# Minibinder design review: Antitoxin SocA-like Panacea domain-containing protein

Target sequence: MARIFEVAKYITERTGEVSAMKLQKLMYYAQAWSLVWEEEPLFPEDFQAWANGPVIPTLYARHRGMFKVSSSLFDDADSESLTQAERGNVDKVLAFYGDKTAQWLSNLTHQENPWLEARQGLPVGASSEAIIPQAALHEYYSSL

Starting binder: QRLDYENLTQDEKNDLILQFANERGIGDVESLSPERREEILENAIEAANKGMTADEYLKEKESR

Folding the sequences together gives this model.
């Protein structure tokens, strides 16, 4: 089972039903802060710098056509595979970002270097599948 | 289960617009006119109720 679905299962167990776009942003910040706090990615899958914020394409494929998702979308995944440290870090991310809207989080990513640098040279709103490098996440979020 | 304009919160409306626009490659959704945002919202509600992505929905709609 892909690591992103174990993390998504954990997050949705905590949030309850959530919009798919908000889940994508919560996954983004969970990854970013894991790189800062643990010097390790929470999952190996990459974000792409889509026009309205970072998206994991394989997670998107799971929720295609759905507006809201719940932990039942990830019933094939085991959230207990996360270590105690990983769960604690995700809980901190949820405490800080979890009450924000998907639009608020999308706007925040548009002001931050990892998304901006991955989109460098593109017109505003242009389609892109450019990868947001883990190194860019580590560099930027360590500086905060 | 079934999305209805009158029962959606403003946050849910904004999230629907964001998802539809993201799937269509329409950036900078907050700069769109109110009329364009309402058009996107109407399509997003219909697409979600049909279980379709934005591209799937618009292709079906345009095939009429």
């Amino acid at each position: 089972m892909a690591r992103i679905f174990e993390v998504a299962k954990y997050i949705t167990e905590r949030t309850g039903e959530v919009s798919a776009m908000k889940l994508q942003k919560l996954m983004y910040y969970a990854q970013a802060w894991s790189l800062v706090w643990e010097e390790e990615p929470l999952f190996p899958e990459d974000f792409q710098a889509w026009a309205n914020g970072p998206v994991i394409p394989t997670l998107y494929a799971r929720h295609r056509g759905m507006f809201k998702v719940s932990s039942s979308l990830f019933d094939d995944a085991d959230s207990e595979s996360l270590t105690q440290a990983e769960r604690g870090n995700v809980d901190k991310v949820l405490a800080f970002y979890g009450d924000k809207t998907a639009q608020w989080l999308s706007n925040l990513t548009h002001q931050e270097n990892p998304w901006l640098e991955a989109r460098q040279g593109l017109p505003v709103g242009a389609s892109s599948e450019a990868i947001i490098p883990q190194a860019a996440l580590h560099e930027y979020y360590s500086s905060l | 289960q079934r999305l209805d304009y009158e029962n959606l919160t403003q946050d849910e409306k904004n999230d629907l617009i964001l998802q539809f626009a993201n799937e269509r490659g329409i950036g900078d959704v907050e700069s769109l006119s109110p009329e364009r945002r309402e058009e996107i919202l109407e399509n997003a509600i219909e697409a979600a109720n049909k279980g379709m992505t934005a591209d799937e929905y618009l292709k079906e709609k345009e095939s009429r």

None of these binders has been made or assayed, so all structures and binding effects are predictions.

## Trial 1: D15E and G25Q

Together, D15E and G25Q leave predicted binding about the same. In the binder's first helix, E15 keeps the hydrogen bond to target S19 and reaches the backbone of target A102. In the following loop, Q25 bonds to the backbone of target A51. These additions bring no net gain, and the starting design remains the template.

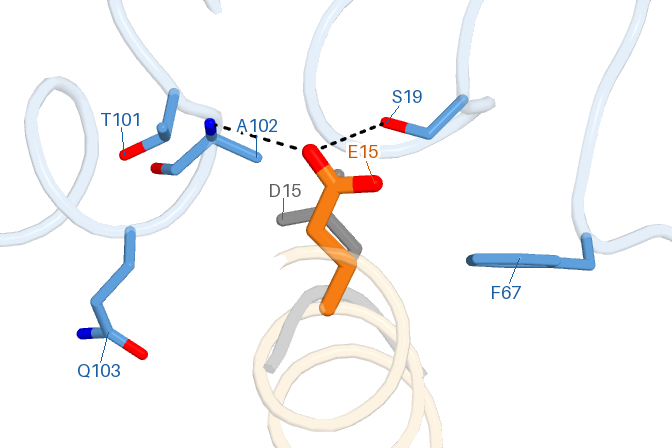
D15E, with the old side chain in gray, the new one in orange, and target residues including S19, F67 and A102 in blue. Only one of the repeated predictions is pictured each time, with dashes for its possible hydrogen bonds; the text counts only contacts that most of the models share.

## Trial 2: N22K

N22K is predicted to weaken binding sharply. Binder N22, in the first helix, rests against target W50 and N52 and hydrogen-bonds to the latter's backbone. With lysine, the binder cannot be placed reliably, perhaps because a long, positive side chain suits this site poorly.

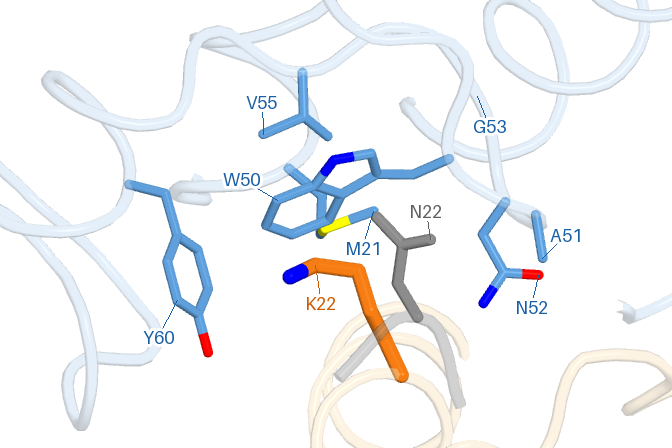
N22K beside target M21, W50, A51 and N52.

## Trial 3: D28M

The predicted effect of D28M is neutral, so the template stands. Methionine lets this binder loop position reach target H110. Meanwhile, binder E30 trades target Q103 and N107 for a hydrogen bond to H110, so gains and losses may cancel.

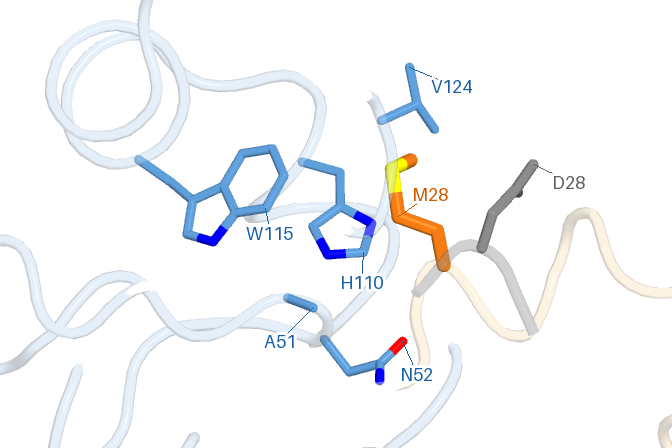
D28M near target N52, H110 and V124.

## Trial 4: G27L and M52N

G27L with M52N has a negative predicted effect. Binder L27 meets target V124, but nearby binder E30 loses target Q103. Binder position 52, in another loop, only grazes target G65 before and after. Either mutation could be responsible.

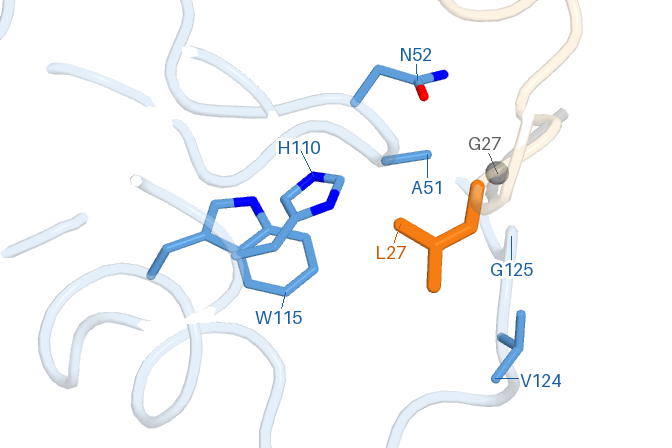
G27L near target N52, V124 and G125.

## Trial 5: D28M and A48Y

Pairing D28M with A48Y is predicted to strengthen binding, and both enter the template. Binder M28 again meets target H110, and its backbone bonds to target N52. In the binder's second helix, Y48 lies against target G65, which alanine hardly reaches. Since D28M alone is neutral, the tyrosine appears to make the difference, possibly with the methionine's help. A flat ring is well suited to covering the backbone exposed at a glycine.

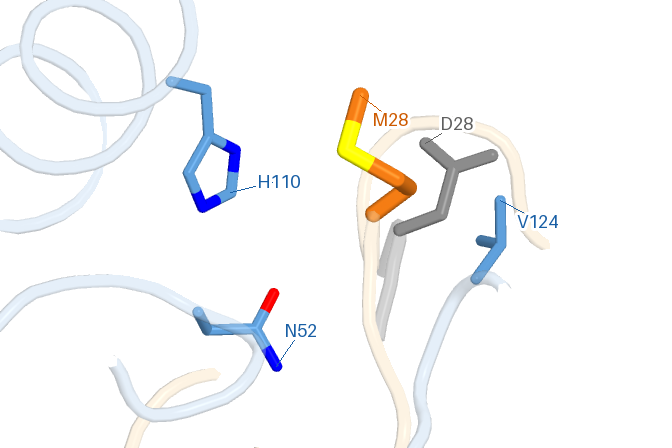
D28M with target N52, H110 and V124.

## Trial 6: D11E and G25T

For D11E with G25T, the predicted effect is positive, and the template takes both. The longer E11, in the binder's first helix, settles against target T101, while binder T25 meets target A126 and S127. The binder loop now bonds to target N52 through G27 in place of I26, and binder E23 loses its hydrogen bond to target Y60. Closer packing may explain the gain, but neither mutation is isolated.

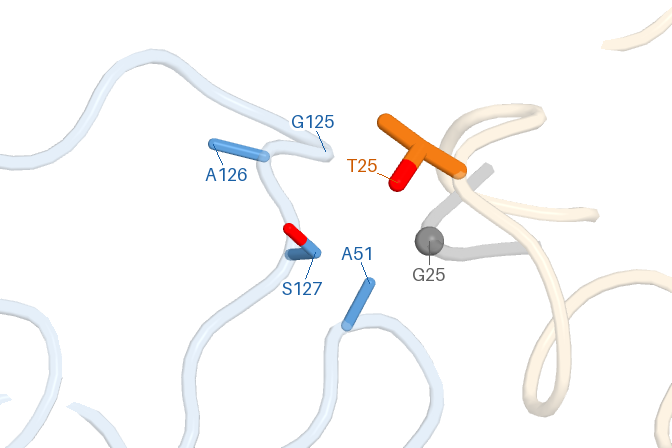
G25T beside target G125, A126 and S127.

## Trial 7: D4K, R24Q and T25G

D4K, R24Q and T25G together are predicted to strengthen binding, giving a new template. Binder positions 4 and 24 have no lasting target contact before or after, and restoring G25 gives up the threonine's packing. Elsewhere, binder Q1 gains target M66 and F67 and binder L18 regains target Q103, while binder M28 leaves target H110. The contacts do not clearly explain the improvement.

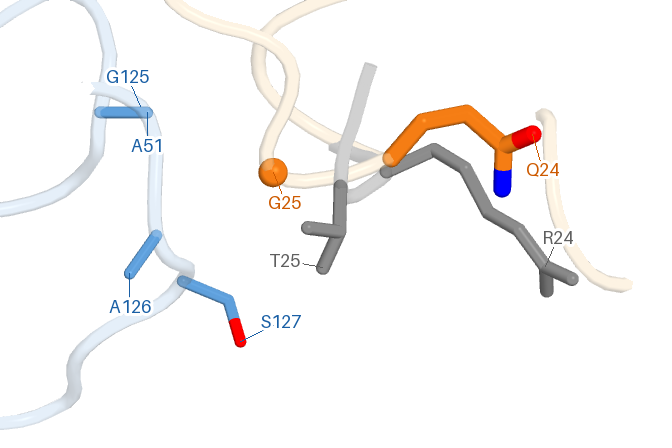
T25G and R24Q with target A51, G125, A126 and S127.

## Trial 8: E12V and N22V

Combining E12V and N22V is predicted to weaken binding. In the binder's first helix, V12 still touches target F67 but cannot form the salt bridge with target K68. Binder V22 keeps its packing but loses the hydrogen bond to the backbone of target N52. Either lost polar interaction could account for the decline.

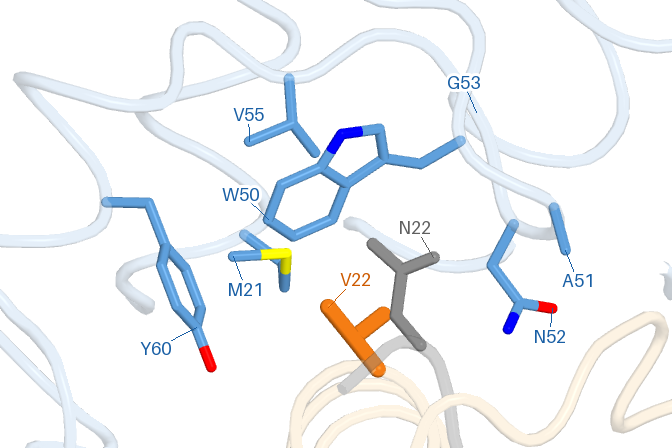
N22V among target M21, W50 and N52.

## Trial 9: N22E

N22E has a positive predicted effect and joins the template. Glutamate preserves the packing against target M21, W50 and N52, and bonds to the target backbone at A51 as well as N52. Its longer reach probably helps the carboxylate accept hydrogen bonds from this loop's amide groups. Binder Y48 also gains target F67, while binder Q1 loses its contacts, suggesting that they are dispensable.

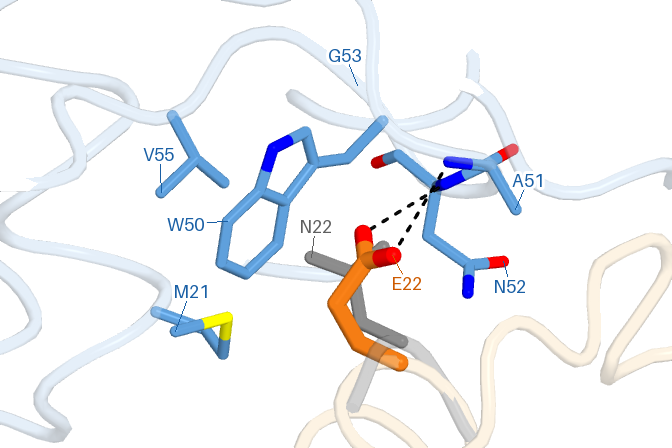
N22E among target M21, W50, A51 and N52.

## Trial 10: Q19F and I40L

The predicted effect of Q19F with I40L is strongly negative. Binder Q19, in the first helix, touches target M21 and bonds to the backbone of target M66. Phenylalanine cannot make that bond and lies across target G65, M66 and F67, while binder L3 and E12 lose their hold on F67. The ring may disturb the helix's seating, though I40L, away from the interface in the second helix, could also contribute.

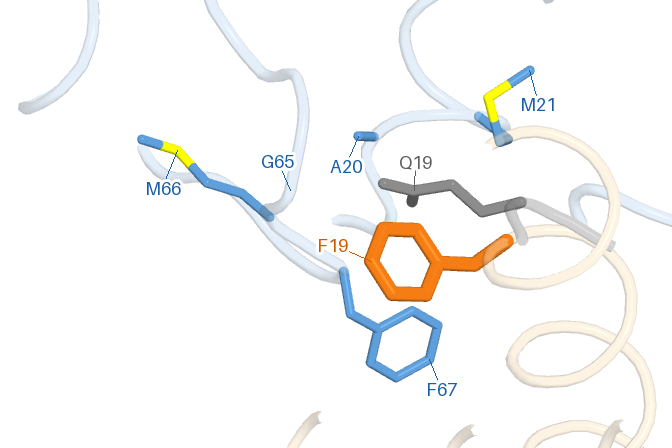
Q19F beside target M21, G65, M66 and F67.

## Trial 11: D15Y and G27M

D15Y plus G27M is predicted to weaken binding greatly. In the template, binder D15 hydrogen-bonds to target S19, and binder G27 bonds backbone to backbone with target G125. Bulky replacements may crowd either site, but the variant has no dependable modelled arrangement to inspect.

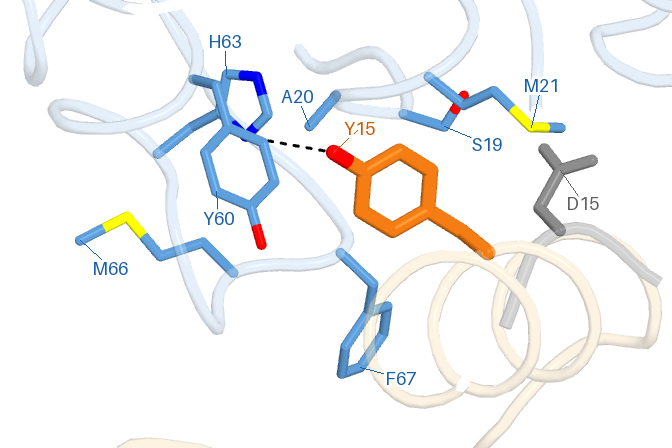
D15Y near target S19, M21 and F67.

## Trial 12: L18I, G27S and E30L

L18I, G27S and E30L have a large negative predicted effect. In the binder's first helix, I18 exchanges target A102 for M21. In its loop, S27 touches target G125 without the backbone bond, and L30 cannot hydrogen-bond to target N107. Binder D15 and E22 also lose bonds to target S19 and A51, respectively, suggesting a wider disruption that cannot be assigned to one mutation.

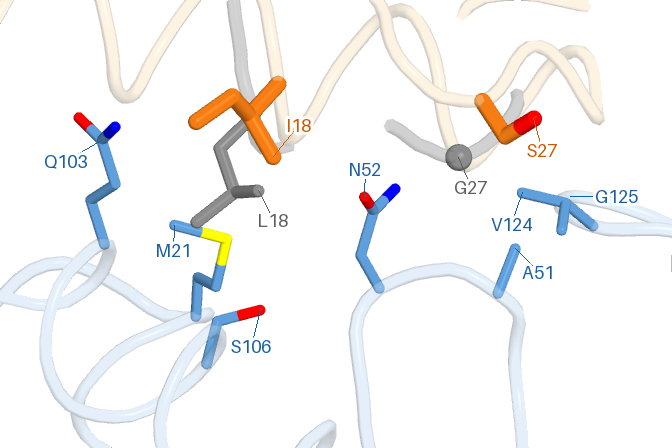
L18I and G27S with target M21, N52, Q103 and G125.

## Trial 13: Q24N and E30D

Q24N with E30D is predicted to weaken binding substantially. Binder position 24 stays off the interface, and the shorter D30 still reaches target Q103 and N107. Binder E22 loses its packing against target M21, but the contacts hardly explain so large a decline.

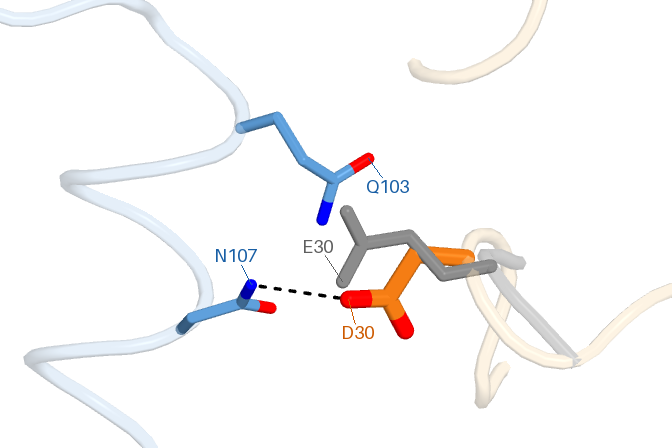
E30D with target Q103 and N107.

## Trial 14: K13A and E30D

For K13A with E30D, the predicted effect is strongly negative. Binder position 13, in the first helix, makes no stable target contact. Binder D30 keeps target N107 but loses Q103, and binder D15 and E23 lose hydrogen bonds to target S19 and Y60, respectively. E30D is shared with the previous trial, which suggests that glutamate's length matters, although the mutation is not tested alone.

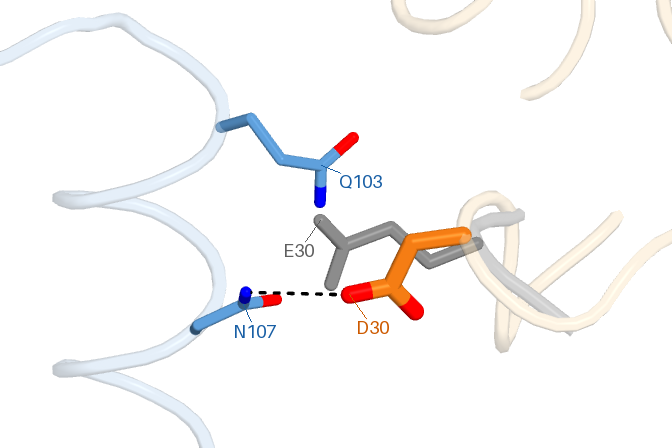
E30D beside target Q103 and N107.

## Trial 15: L16A and Y48L

L16A and Y48L together are predicted to weaken binding markedly. Both binder positions still touch target F67, but L48 shifts from target G65 to M66. The smaller side chains probably cover this patch less completely, and either could be costly.

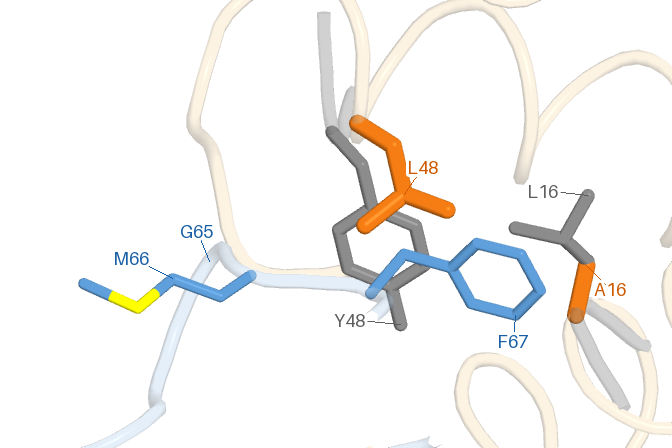
Y48L and L16A with target G65, M66 and F67.

## Trial 16: G27N and Y48M

G27N with Y48M has a large negative predicted effect. Binder N27 loses the backbone bond to target G125, and neighboring M28 leaves target V124. Binder M48 keeps target G65 but exchanges F67 for M66. A reshaped loop and the missing aromatic ring are both plausible causes.

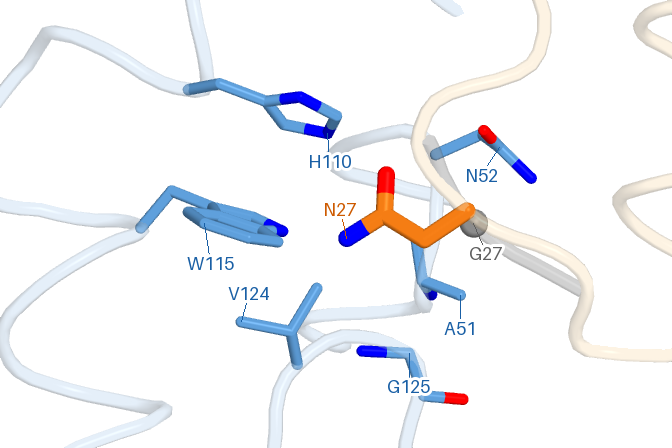
G27N near target N52, V124 and G125.

## Trial 17: I26V

I26V is predicted to weaken binding. This binder loop residue keeps its backbone bond to target N52, and binder Q1 even gains bonds to the backbone of target F67 and K68. The contacts leave the decline unexplained, though isoleucine's extra carbon may support the loop from within.

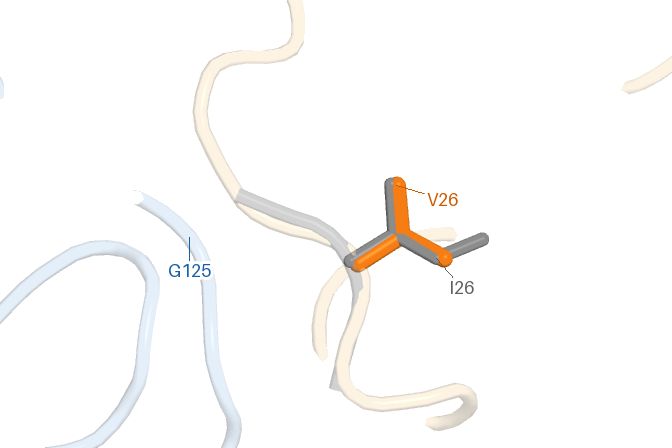
I26V near target G125.

## Trial 18: D15V, L16F and V29H

The predicted effect of D15V, L16F and V29H is strongly negative, and no reliable bound arrangement emerges. Valine removes the carboxylate that bonds to target S19, and phenylalanine adds bulk beside target F67. Histidine replaces a binder loop residue that only brushes target N52 and Q103. Their contributions cannot be separated.

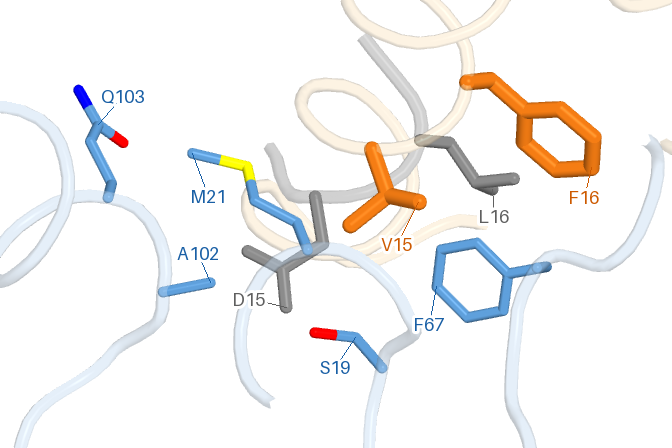
D15V and L16F with target S19, F67 and A102.

## What this target wants from a binder

The best design is the template from trial 9, which carries D4K, D11E, N22E, R24Q, D28M and A48Y. Its predicted binding is far better than that of the starting design, and its interface is modelled with confidence.

Final binder: QRLKYENLTQEEKNDLILQFAEEQGIGMVESLSPERREEILENAIEAYNKGMTADEYLKEKESR

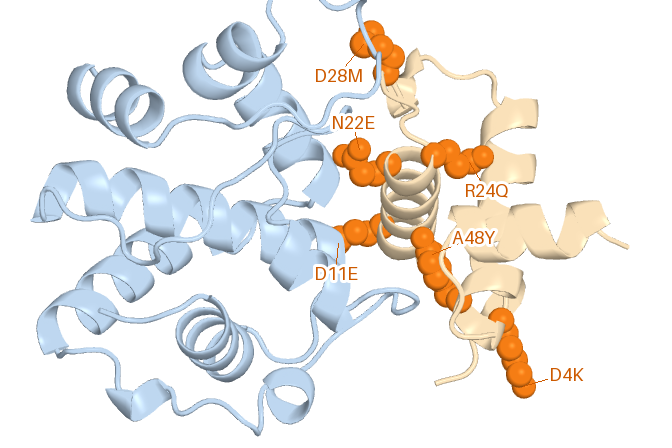
The final complex, with the target in pale blue, the binder in pale orange, and side chains that differ from the start as orange spheres.

The predictions favor precisely placed polar groups along the binder's first helix. Acidic E12 and D15 pair with target K68 and S19, Q19 bonds to the backbone of target M66, and E23 bonds to target Y60. The clearest evidence is at binder position 22, where glutamate engages the backbone of target A51 and N52 and outperforms asparagine, while lysine fares far worse.

For packing, they favor binder leucines 3 and 16 against target F67, L18 against target A102 and Q103, and an aromatic Y48 across target G65 and F67. In the binder loop, they favor isoleucine at 26, glycine at 27 for a close approach to target G125, and glutamate at 30 for target Q103 and N107. Binder T53 and E56 hold target R64, but like L3 and E23 they are never varied.

The predictions argue against hydrophobic replacements for the polar anchors, any side chain at binder position 27, and smaller residues at 16, 26, 30 or 48. Most of these cautions rest on combined mutations, so they are less certain than those against N22K and I26V.